The target was the DprA winged helix domain-containing protein of Rhizobium grahamii.

Target sequence (residues cited without a prefix): MTRDENLRAAIIELANSKAERGKPVSLLDIGPSLVVERAFTQDEIVSALYALQADGVVRLLEGNRVLVLL

Starting antibody Fv (heavy chain H: and light chain L:, each numbered sequentially): VH: EVQLVESGAEVVKPGASVKMSCKASGYTFTDYAMHWIKQTPGQGLEWIGAINLEKGTTSYTQKFKVKATLTSDKSSSTAYMQLSSLTSEDSAVYFCARYPLYRVNVIDYWGQGTSVTVSS VL: DIVMTQSPASLTVSLGQRATISCRASKSVFHLFLDELHWYQQRPGQPPKLLIYLASYLQSGVPARFNGSGSGTDFTLNIHPVEEEDAATYYCQHNLRTPLTFGSGTKLEIK

The two are predicted to dock like this:
């Protein structure tokens, strides 16, 4: 898998591990792990989040939160 | 092992130019940017600028935009900084330092420094 | 430009005691998930070495007696217990945006 595919998968994996289906997750609950443990940059995480939203996979919510849709 | 080996000390006259090198080994050169930092005796550290070693794009502190030119050579894993129109205020130690592009963005390794002395 | 202000400019600490160094940014260095604030150690005659990144994460190979804390604009580096090899100048630094800037440094001496 490419780095971008790995990042998108990691976002979904971590979001699903932090919240029940249909409930939003704070990006502060997943972002530090993506940076420090998974070795992604903060900027590429934001780009991936916007790409996932454009694809209808997530919805970015106010208050620095994300909702997994699929 | 990661190494950044900088070129040797320079003693030059005012108005001259100098070009220093920073040869990298022990890692994938193009996965990083190279940053350059000035250290003046008795003063702190000043960021000069950086070059993306994959793309060749550069960024500079405004103060150094005319003074410094950053280049690189992928085939030799070497980054370069040229300083022009030297004055006594350019006498300093100049560090190259690597900056990961594909993990935590932080300067994580520094060369030993190149001493430049501008003397009339 | 974000100005990084360190205090004190120098301090002398007895072997085995605690050294505390402060860093204040003129604007918050928080970016998205983490504070873009880093600490470097420079021993005499050596280049700087990364100690702590993202305010509180210890760089590989750095002893656990180094501890970083703080958020936003106010950050602290603690060294406890202080050992002889810790005699150095310490710098905080941000990379939230260009230009990257460093604190003016704090010289630690061991008595």
């Amino acid at each position: 898998m490419t780095r971008d595919e790995n990042l998108r998968a990691a976002i979904i994996e971590l979001a699903n591990s932090k919240a029940e289906r249909g409930k939003p997750v704070s990006l502060l609950d997943i972002g530090p792990s993506l940076v420090v443990e998974r070795a992604f940059t903060q900027d590429e995480i934001v780009s991936a989040l916007y790409a996932l939203q454009a694809d209808g996979v997530v919805r970015l919510l106010e208050g620095n939160r994300v909702l997994v849709l699929l | 092992e990661v190494q950044l080996v900088e070129s040797g000390a320079e003693v030059v006259k005012p108005g001259a130019s100098v070009k220093m090198s920073c040869k990298a080994s022990g890692y994938t050169f193009t996965d990083y940017a190279m940053h350059w930092i000035k250290q003046t005796p008795g003063q702190g550290l000043e960021w000069i600028g950086a070059i993306n070693l994959e793309k060749g794009t550069t960024s500079y502190t405004q103060k150094f935009k005319v003074k410094a030119t950053l280049t690189s050579d992928k085939s030799s894993s070497t980054a370069y900084m040229q300083l022009s129109s030297l004055t006594s205020e350019d006498s300093a130690v100049y560090f190259c330092a690597r900056y990961p592009l594909y993990r935590v963005n932080v300067i994580d390794y520094w060369g030993q420094g190149t001493s430049v002395t501008v003397s009339s | 430009d974000i100005v990084m202000t360190q205090s004190p400019a120098s301090l002398t600490v007895s072997l085995g005691q605690r050294a505390t160094i402060s860093c204040r940014a003129s604007k918050s260095v928080f970016h998205l998930f983490l504070d873009e604030l880093h600490w470097y150690q420079q021993r005499p005659g050596q280049p700087p070495k990364l100690l702590i990144y993202l305010a509180s994460y210890l760089q590989s190979g750095v002893p656990a007696r180094f501890n970083g804390s703080g958020s936003g604009t106010d950050f602290t580096l603690n060294i406890h217990p202080v050992e002889e090899e810790d005699a150095a100048t310490y710098y905080c630094q941000h990379n939230l945006r260009t230009p990257l800037t460093f604190g003016s440094g704090t010289k630690l001496e061991i008595k």

All structures and binding outcomes described here were computed by a prediction model rather than measured.

## Round 1: L:L32Q/L:L54I

In the L:L32Q/L:L54I variant, the predicted interaction with the target was weakened relative to the starting design. L:Leu32 in CDR-L1 had rested against Gln42 and Val46, while L:Leu54 in CDR-L2 only grazed Val35 and Val36. The variant could not be placed reliably. A polar amide may suit Val46 poorly, but neither replacement was isolated.

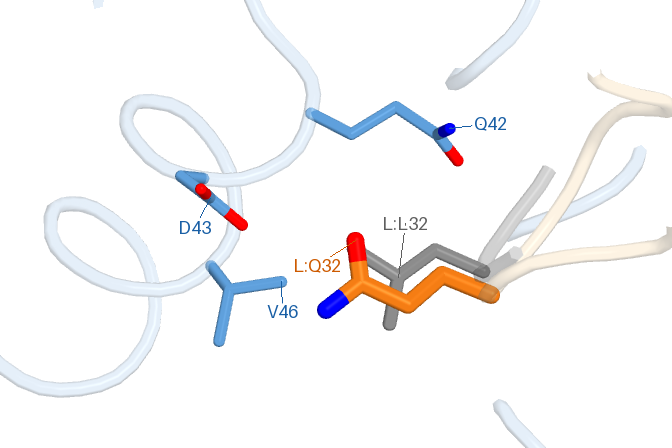
L:L32Q beside Gln42, Asp43 and Val46, with the old side chain in gray, the new in orange and target residues in blue. The close-ups each come from a single predicted structure, whose polar contacts are dashed; the text goes by what most predictions agree on, which may be fewer bonds.

## Round 2: L:F33H

With L:F33H, the binder's modelled hold loosened sharply. L:Phe33 had lain against Leu27, Gly31, Pro32, Gln42 and Ile45, with a backbone hydrogen bond to Gln42. No dependable pose emerged for the variant, suggesting that this largely nonpolar patch accommodates a polar imidazole poorly.

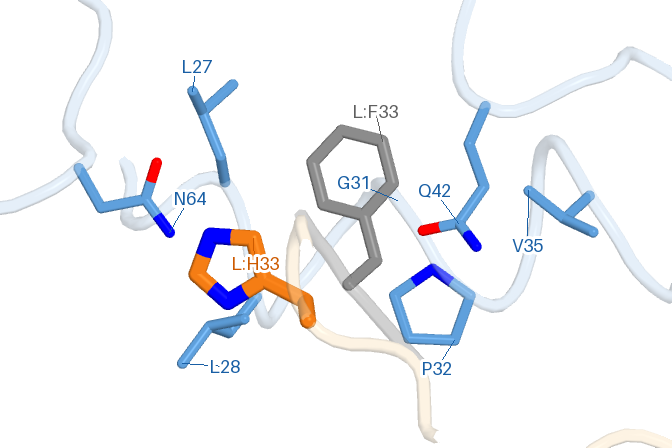
L:F33H overlaid on the earlier design's pose, near Leu27, Gly31, Pro32 and Gln42.

## Round 3: H:N105Y/L:Y57F

The H:N105Y/L:Y57F variant was predicted to bind far worse and was dropped. H:Asn105 in CDR-H3 had brushed Thr41, and L:Tyr57 in CDR-L2 had leaned on Val36. With the variant's placement uncertain, the added bulk at the first position could not be separated from the lost hydroxyl at the second.

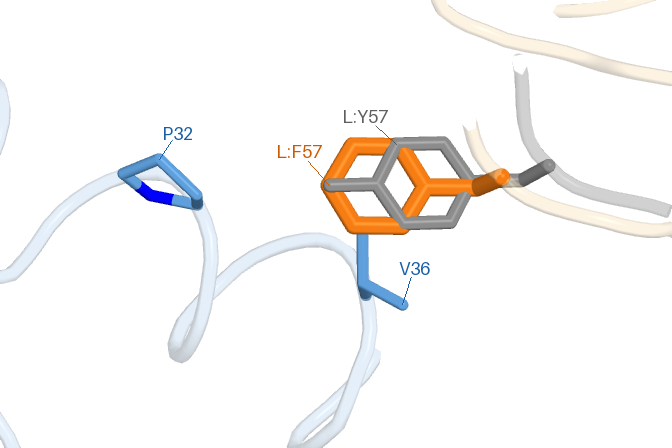
L:Y57F near Pro32 and Val36.

## Round 4: H:Y102R/H:N105Q/L:H31Y

In the H:Y102R/H:N105Q/L:H31Y variant, the predicted interaction was strengthened, making it the running best. H:Arg102 retained the backbone hydrogen bond to Arg3, and the longer H:Gln105 settled against Thr41. L:Tyr31 kept histidine's contact with Gln42 and its hydrogen bonds to Gln42 and Asp43, and also lay against Asp43. The closer fit at Thr41 and Asp43 may have contributed, although the individual effects were unresolved.

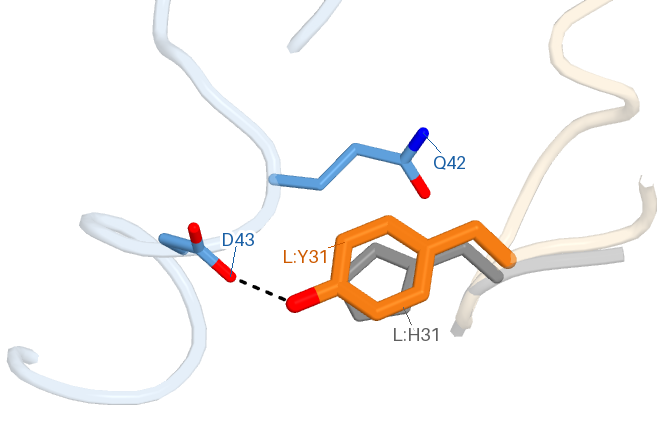
L:H31Y beside Gln42 and Asp43.

## Round 5: L:S56K

With L:S56K, the computed hold was essentially unchanged, and the running best was retained. Neither serine nor lysine at this CDR-L2 position engaged the target persistently, so the added charge apparently found no partner.

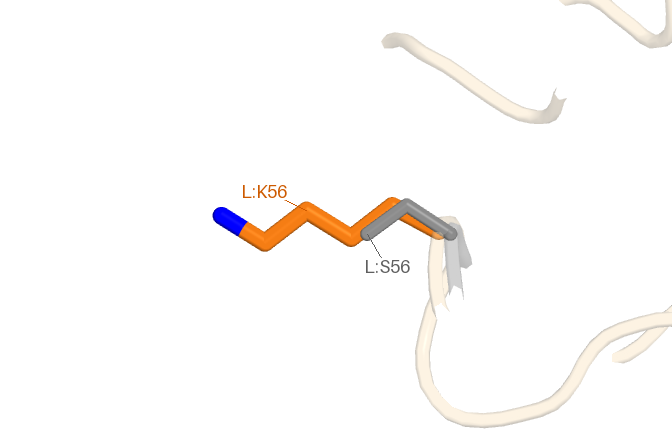
L:S56K, with no target residue close enough to draw.

## Round 6: L:L100Y

The L:L100Y variant brought no appreciable predicted gain or loss and was not kept. This CDR-L3 position remained outside the interface even with the larger aromatic side chain.

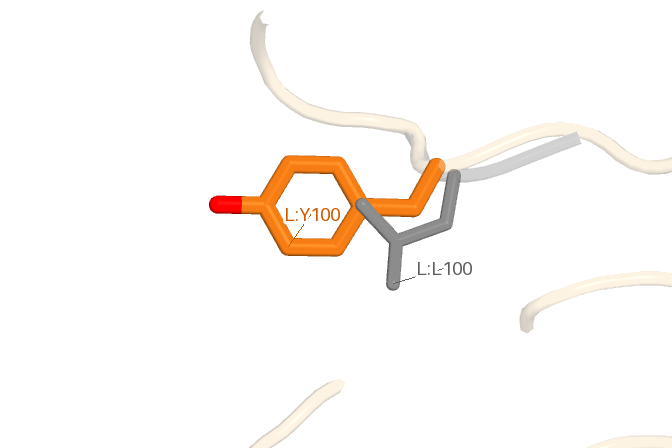
L:L100Y, with no target residue nearby.

## Round 7: L:Y57L

In the L:Y57L variant, the modelled interaction was weakened, and the replacement was discarded. Leucine still met Val36, and H:Arg102 gained contact with Arg3, so the contacts did not explain the decline. Hydrophobicity alone was evidently no substitute for tyrosine here.

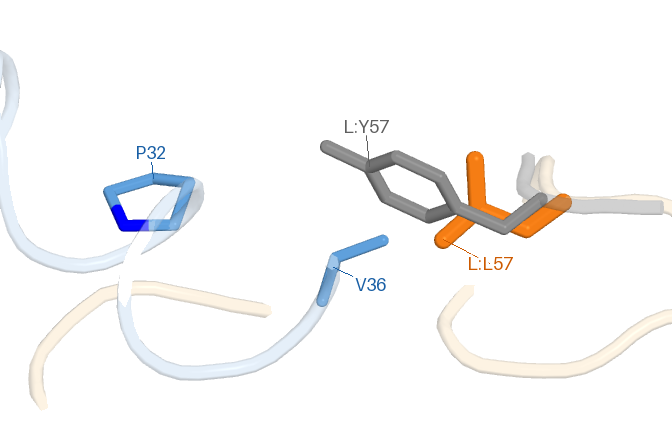
L:Y57L near Pro32 and Val36.

## Round 8: L:L54F

With L:L54F, the predicted hold tightened, giving a new running best. Where leucine had only skimmed Val35 and Val36, phenylalanine sat firmly against Val35, while H:Val104 lost its close contact with that residue. The larger ring probably covered this nonpolar helical surface more effectively.

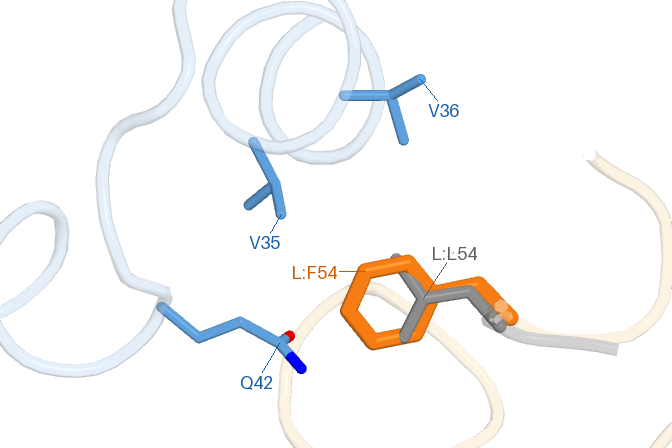
L:L54F beside Val35, Val36 and Gln42.

## Round 9: H:R103P/L:F33H/L:L34F/L:Y53R

The H:R103P/L:F33H/L:L34F/L:Y53R variant was computed to bind far worse and was set aside. H:Arg103 had contacted Ala39, L:Phe33 the patch around Leu27 and Ile45, and L:Leu34 both Pro32 and Val35, while the framework residue L:Tyr53 grazed Val36. No reliable complex was obtained. L:F33H had been very damaging alone and may have sufficed here, leaving the other replacements unjudged.

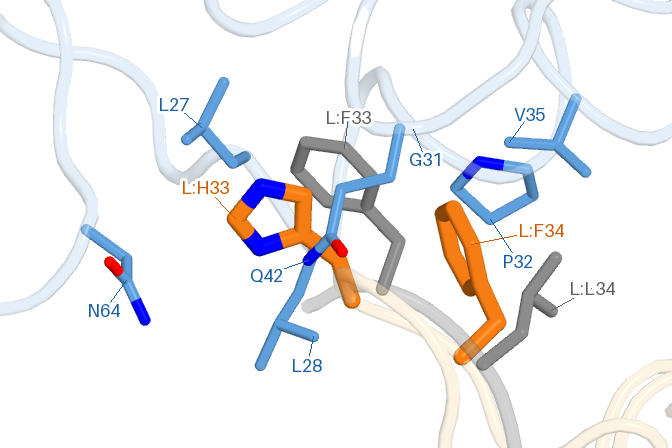
L:F33H/L:L34F near Leu27, Pro32, Val35 and Gln42.

## Round 10: H:N52D/L:T98E

In the H:N52D/L:T98E variant, the predicted interaction was strengthened, and both replacements entered the running best. They added negative charge to CDR-H2 and CDR-L3, respectively, but neither position had lasting contact with the target before or after. The contacts therefore left the gain unexplained.

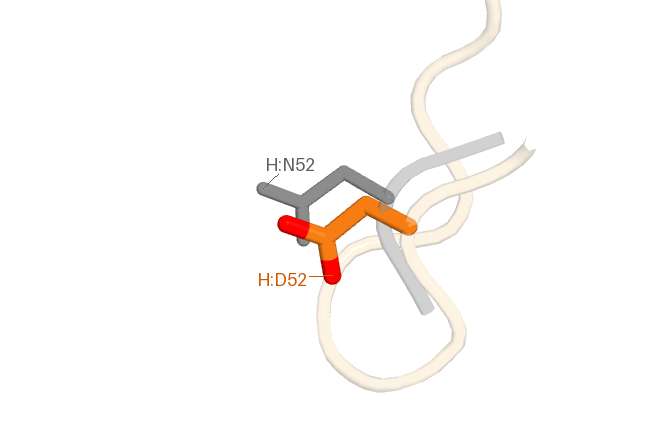
H:N52D, with no target residue within drawing range.

## Round 11: H:R103K/H:V104A/L:E36Y/L:Y57S

With H:R103K/H:V104A/L:E36Y/L:Y57S, the modelled hold loosened greatly, and the set was rejected. The replaced positions changed little: H:Lys103 still met Ala39, H:Ala104 remained marginal, L:Tyr36 kept glutamate's hydrogen bond to Gln42, and L:Ser57 still reached Val36. However, L:Tyr31 lost its packing with Gln42 and Asp43 and its hydrogen bond to Asp43. New contacts from L:Leu32 to Asn64 and from L:Phe33 to Leu28 and Val35 suggested that CDR-L1 had shifted into a less favorable position.

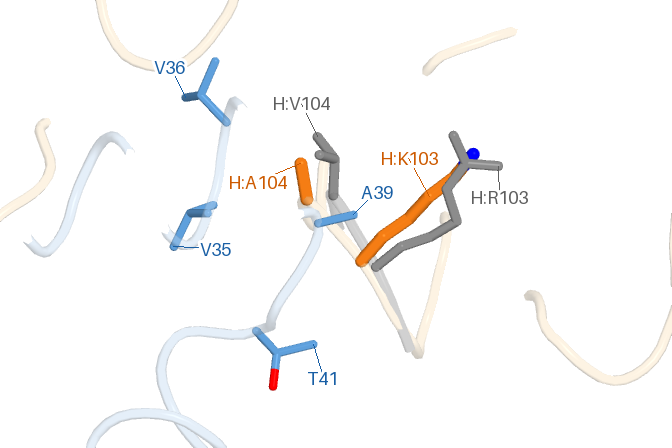
H:R103K/H:V104A near Val35, Val36, Ala39 and Thr41.

## Round 12: L:S56K/L:L100Y

The L:S56K/L:L100Y variant was predicted to bind about as well as the running best and was not adopted. As when tested separately, neither side chain formed a stable contact with the target.

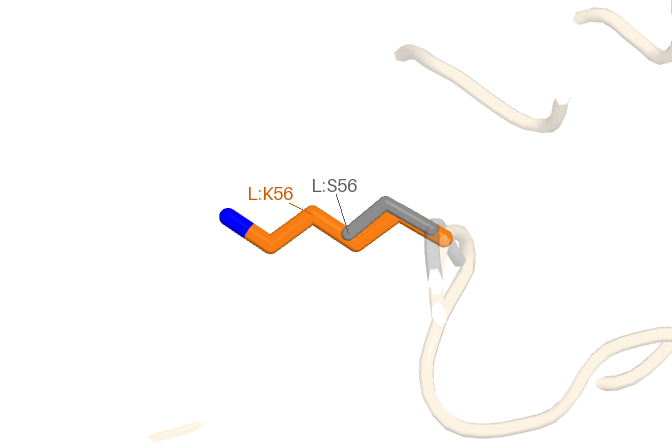
L:S56K, shown without target residues because none lay close enough.

## Round 13: H:R102Y/L:E36N/L:F54L

In the H:R102Y/L:E36N/L:F54L variant, the computed interaction was weakened, so the running best stood. H:Tyr102 preserved the backbone bond to Arg3, but the shorter L:Asn36 lost the hydrogen bond to Gln42, and L:Leu54 drew back from Val35 and Val36. CDR-L1 also gave up contacts with Gln42 and Asp43 while gaining others with Leu28 and Asn64. Undoing L:L54F probably contributed, perhaps alongside the looser grip on Gln42.

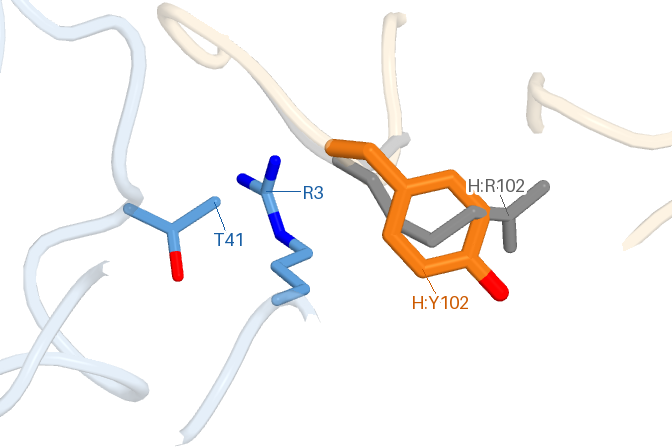
H:R102Y near Arg3 and Thr41.

## Round 14: H:Y99F/H:I107L/L:F33M/L:L96K

With H:Y99F/H:I107L/L:F33M/L:L96K, the predicted hold tightened, and this variant became the running best. Only L:Met33 engaged the target, the other positions lying outside the interface before and after. It kept phenylalanine's contacts with Leu27, Gly31, Gln42 and Ile45 and the backbone bond to Gln42, but relinquished Pro32 and Val46. Flexible, nonpolar methionine appeared compatible with the patch, although the gain could not be assigned to it.

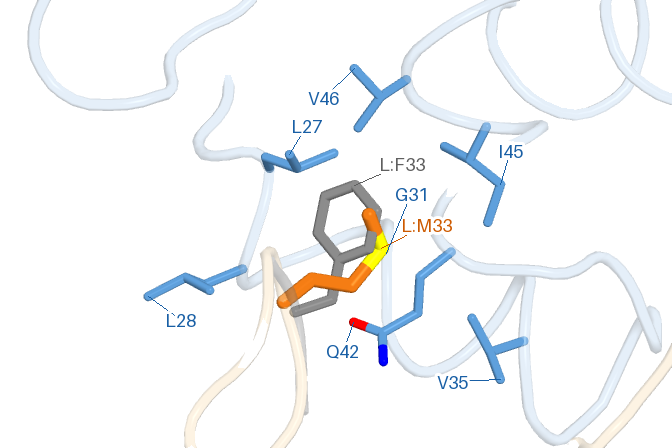
L:F33M among Leu27, Gly31, Gln42, Ile45 and Val46.

## Round 15: L:Y31N

The L:Y31N variant was expected to bind far worse and was dropped. Asparagine still touched Gln42 but lost tyrosine's backbone bond to it and all engagement of Asp43. L:Leu32 also separated from Gln42 and Val46, and L:Leu34 lost its backbone bond to Gln42. A ring with hydrogen-bonding capacity, as in histidine or tyrosine, thus appeared to help seat the whole loop.

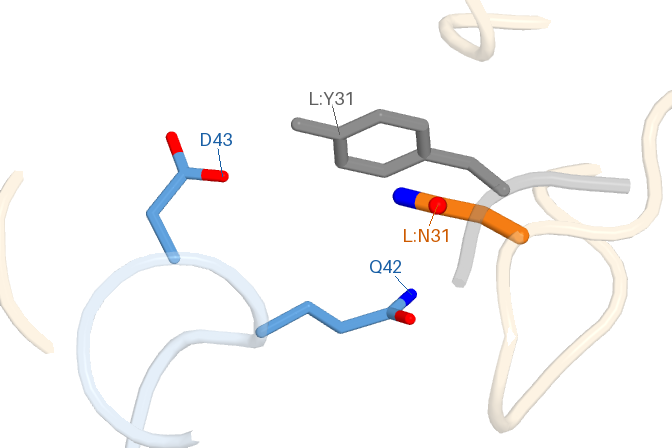
L:Y31N beside Gln42 and Asp43.

## Round 16: H:R103L/L:L32F/L:L34W/L:Y57Q

In the H:R103L/L:L32F/L:L34W/L:Y57Q variant, the predicted interaction was severely weakened, and nothing was carried forward. The original residues had contacted Ala39 (H:Arg103), Gln42 and Val46 (L:Leu32), Pro32, Val35 and Gln42 (L:Leu34), and Val36 (L:Tyr57). The variant's pose was too uncertain to interpret. Bulky aromatics may have crowded CDR-L1, but the other replacements could also have been responsible.

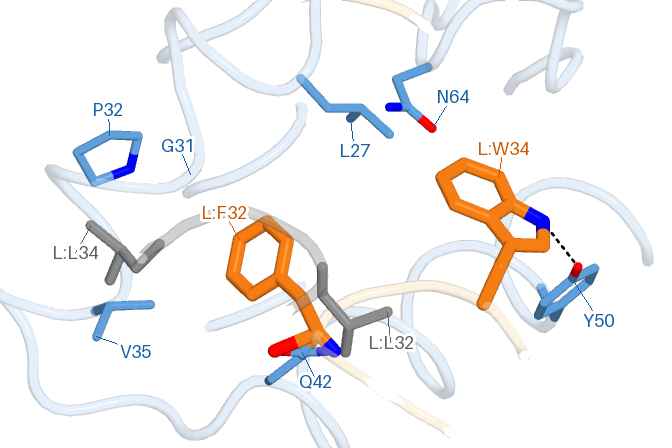
L:L32F/L:L34W near Pro32, Val35, Gln42, Tyr50 and Asn64.

## Round 17: L:M33F/L:E36K/L:F54L

With L:M33F/L:E36K/L:F54L, the modelled hold loosened, leaving the running best in place. L:Phe33 added contacts with Leu28 and Pro32, but L:Lys36 lost the hydrogen bond to Gln42 and L:Leu54 barely reached Val35. L:Phe30 also parted from Leu28, and L:Tyr53 from Val36, while H:Val104 returned to Val35. As in round 13, the decline accompanied the loss of both L:Glu36 and L:Phe54.

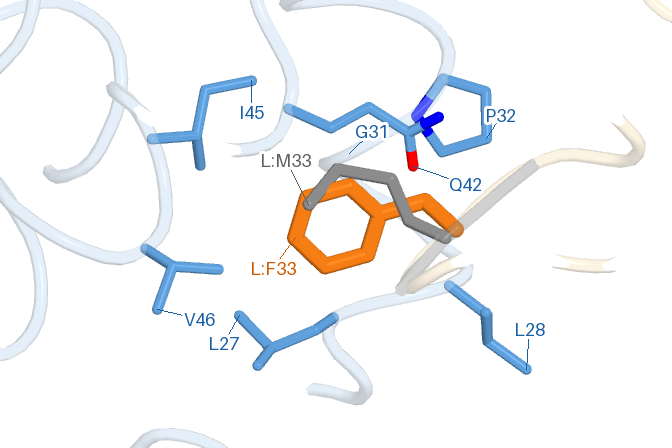
L:M33F among Leu27, Leu28, Gly31, Pro32, Gln42 and Ile45.

## The final design and the target's preferences

The best design overall was that of round 14, which had a confidently modelled interface and was predicted to bind far better than the start. It carried H:N52D/H:Y99F/H:Y102R/H:N105Q/H:I107L and L:H31Y/L:F33M/L:L54F/L:L96K/L:T98E.

Final sequence: VH: EVQLVESGAEVVKPGASVKMSCKASGYTFTDYAMHWIKQTPGQGLEWIGAIDLEKGTTSYTQKFKVKATLTSDKSSSTAYMQLSSLTSEDSAVYFCARFPLRRVQVLDYWGQGTSVTVSS VL: DIVMTQSPASLTVSLGQRATISCRASKSVFYLMLDELHWYQQRPGQPPKLLIYFASYLQSGVPARFNGSGSGTDFTLNIHPVEEEDAATYYCQHNKREPLTFGSGTKLEIK

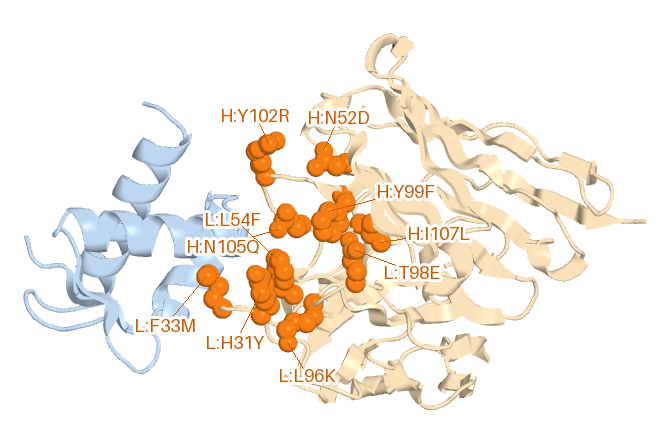
The final complex, with the target in pale blue, the binder in pale orange and side chains differing from the start as orange spheres.

The predictions favored an interface carried by CDR-L1 and centered on Gln42, which formed backbone hydrogen bonds with L:Tyr31, L:Met33 and L:Leu34 and a further hydrogen bond with L:Glu36. L:31 was best served by a hydrogen-bonding ring that also engaged Asp43, and L:33 by a large nonpolar side chain, methionine or phenylalanine, against Leu27, Gly31 and Ile45. In CDR-L2, aromatics were preferred over leucine, with L:Phe54 on Val35 and L:Tyr57 on Val36. CDR-H3 supplied contacts to Arg3, Ala39 and Thr41 through H:Arg102, H:Arg103 and H:Gln105, although their side-chain requirements were never isolated.

The predictions most clearly disfavored histidine at L:33 and asparagine at L:31. Every variant that replaced L:Leu32, L:Leu34, L:Glu36 or H:Arg103 also fared worse, though always alongside other changes, so retaining them was the cautious choice. Replacements away from the interface were neutral at L:56 and L:100 but accompanied predicted gains elsewhere, for reasons the contacts did not reveal.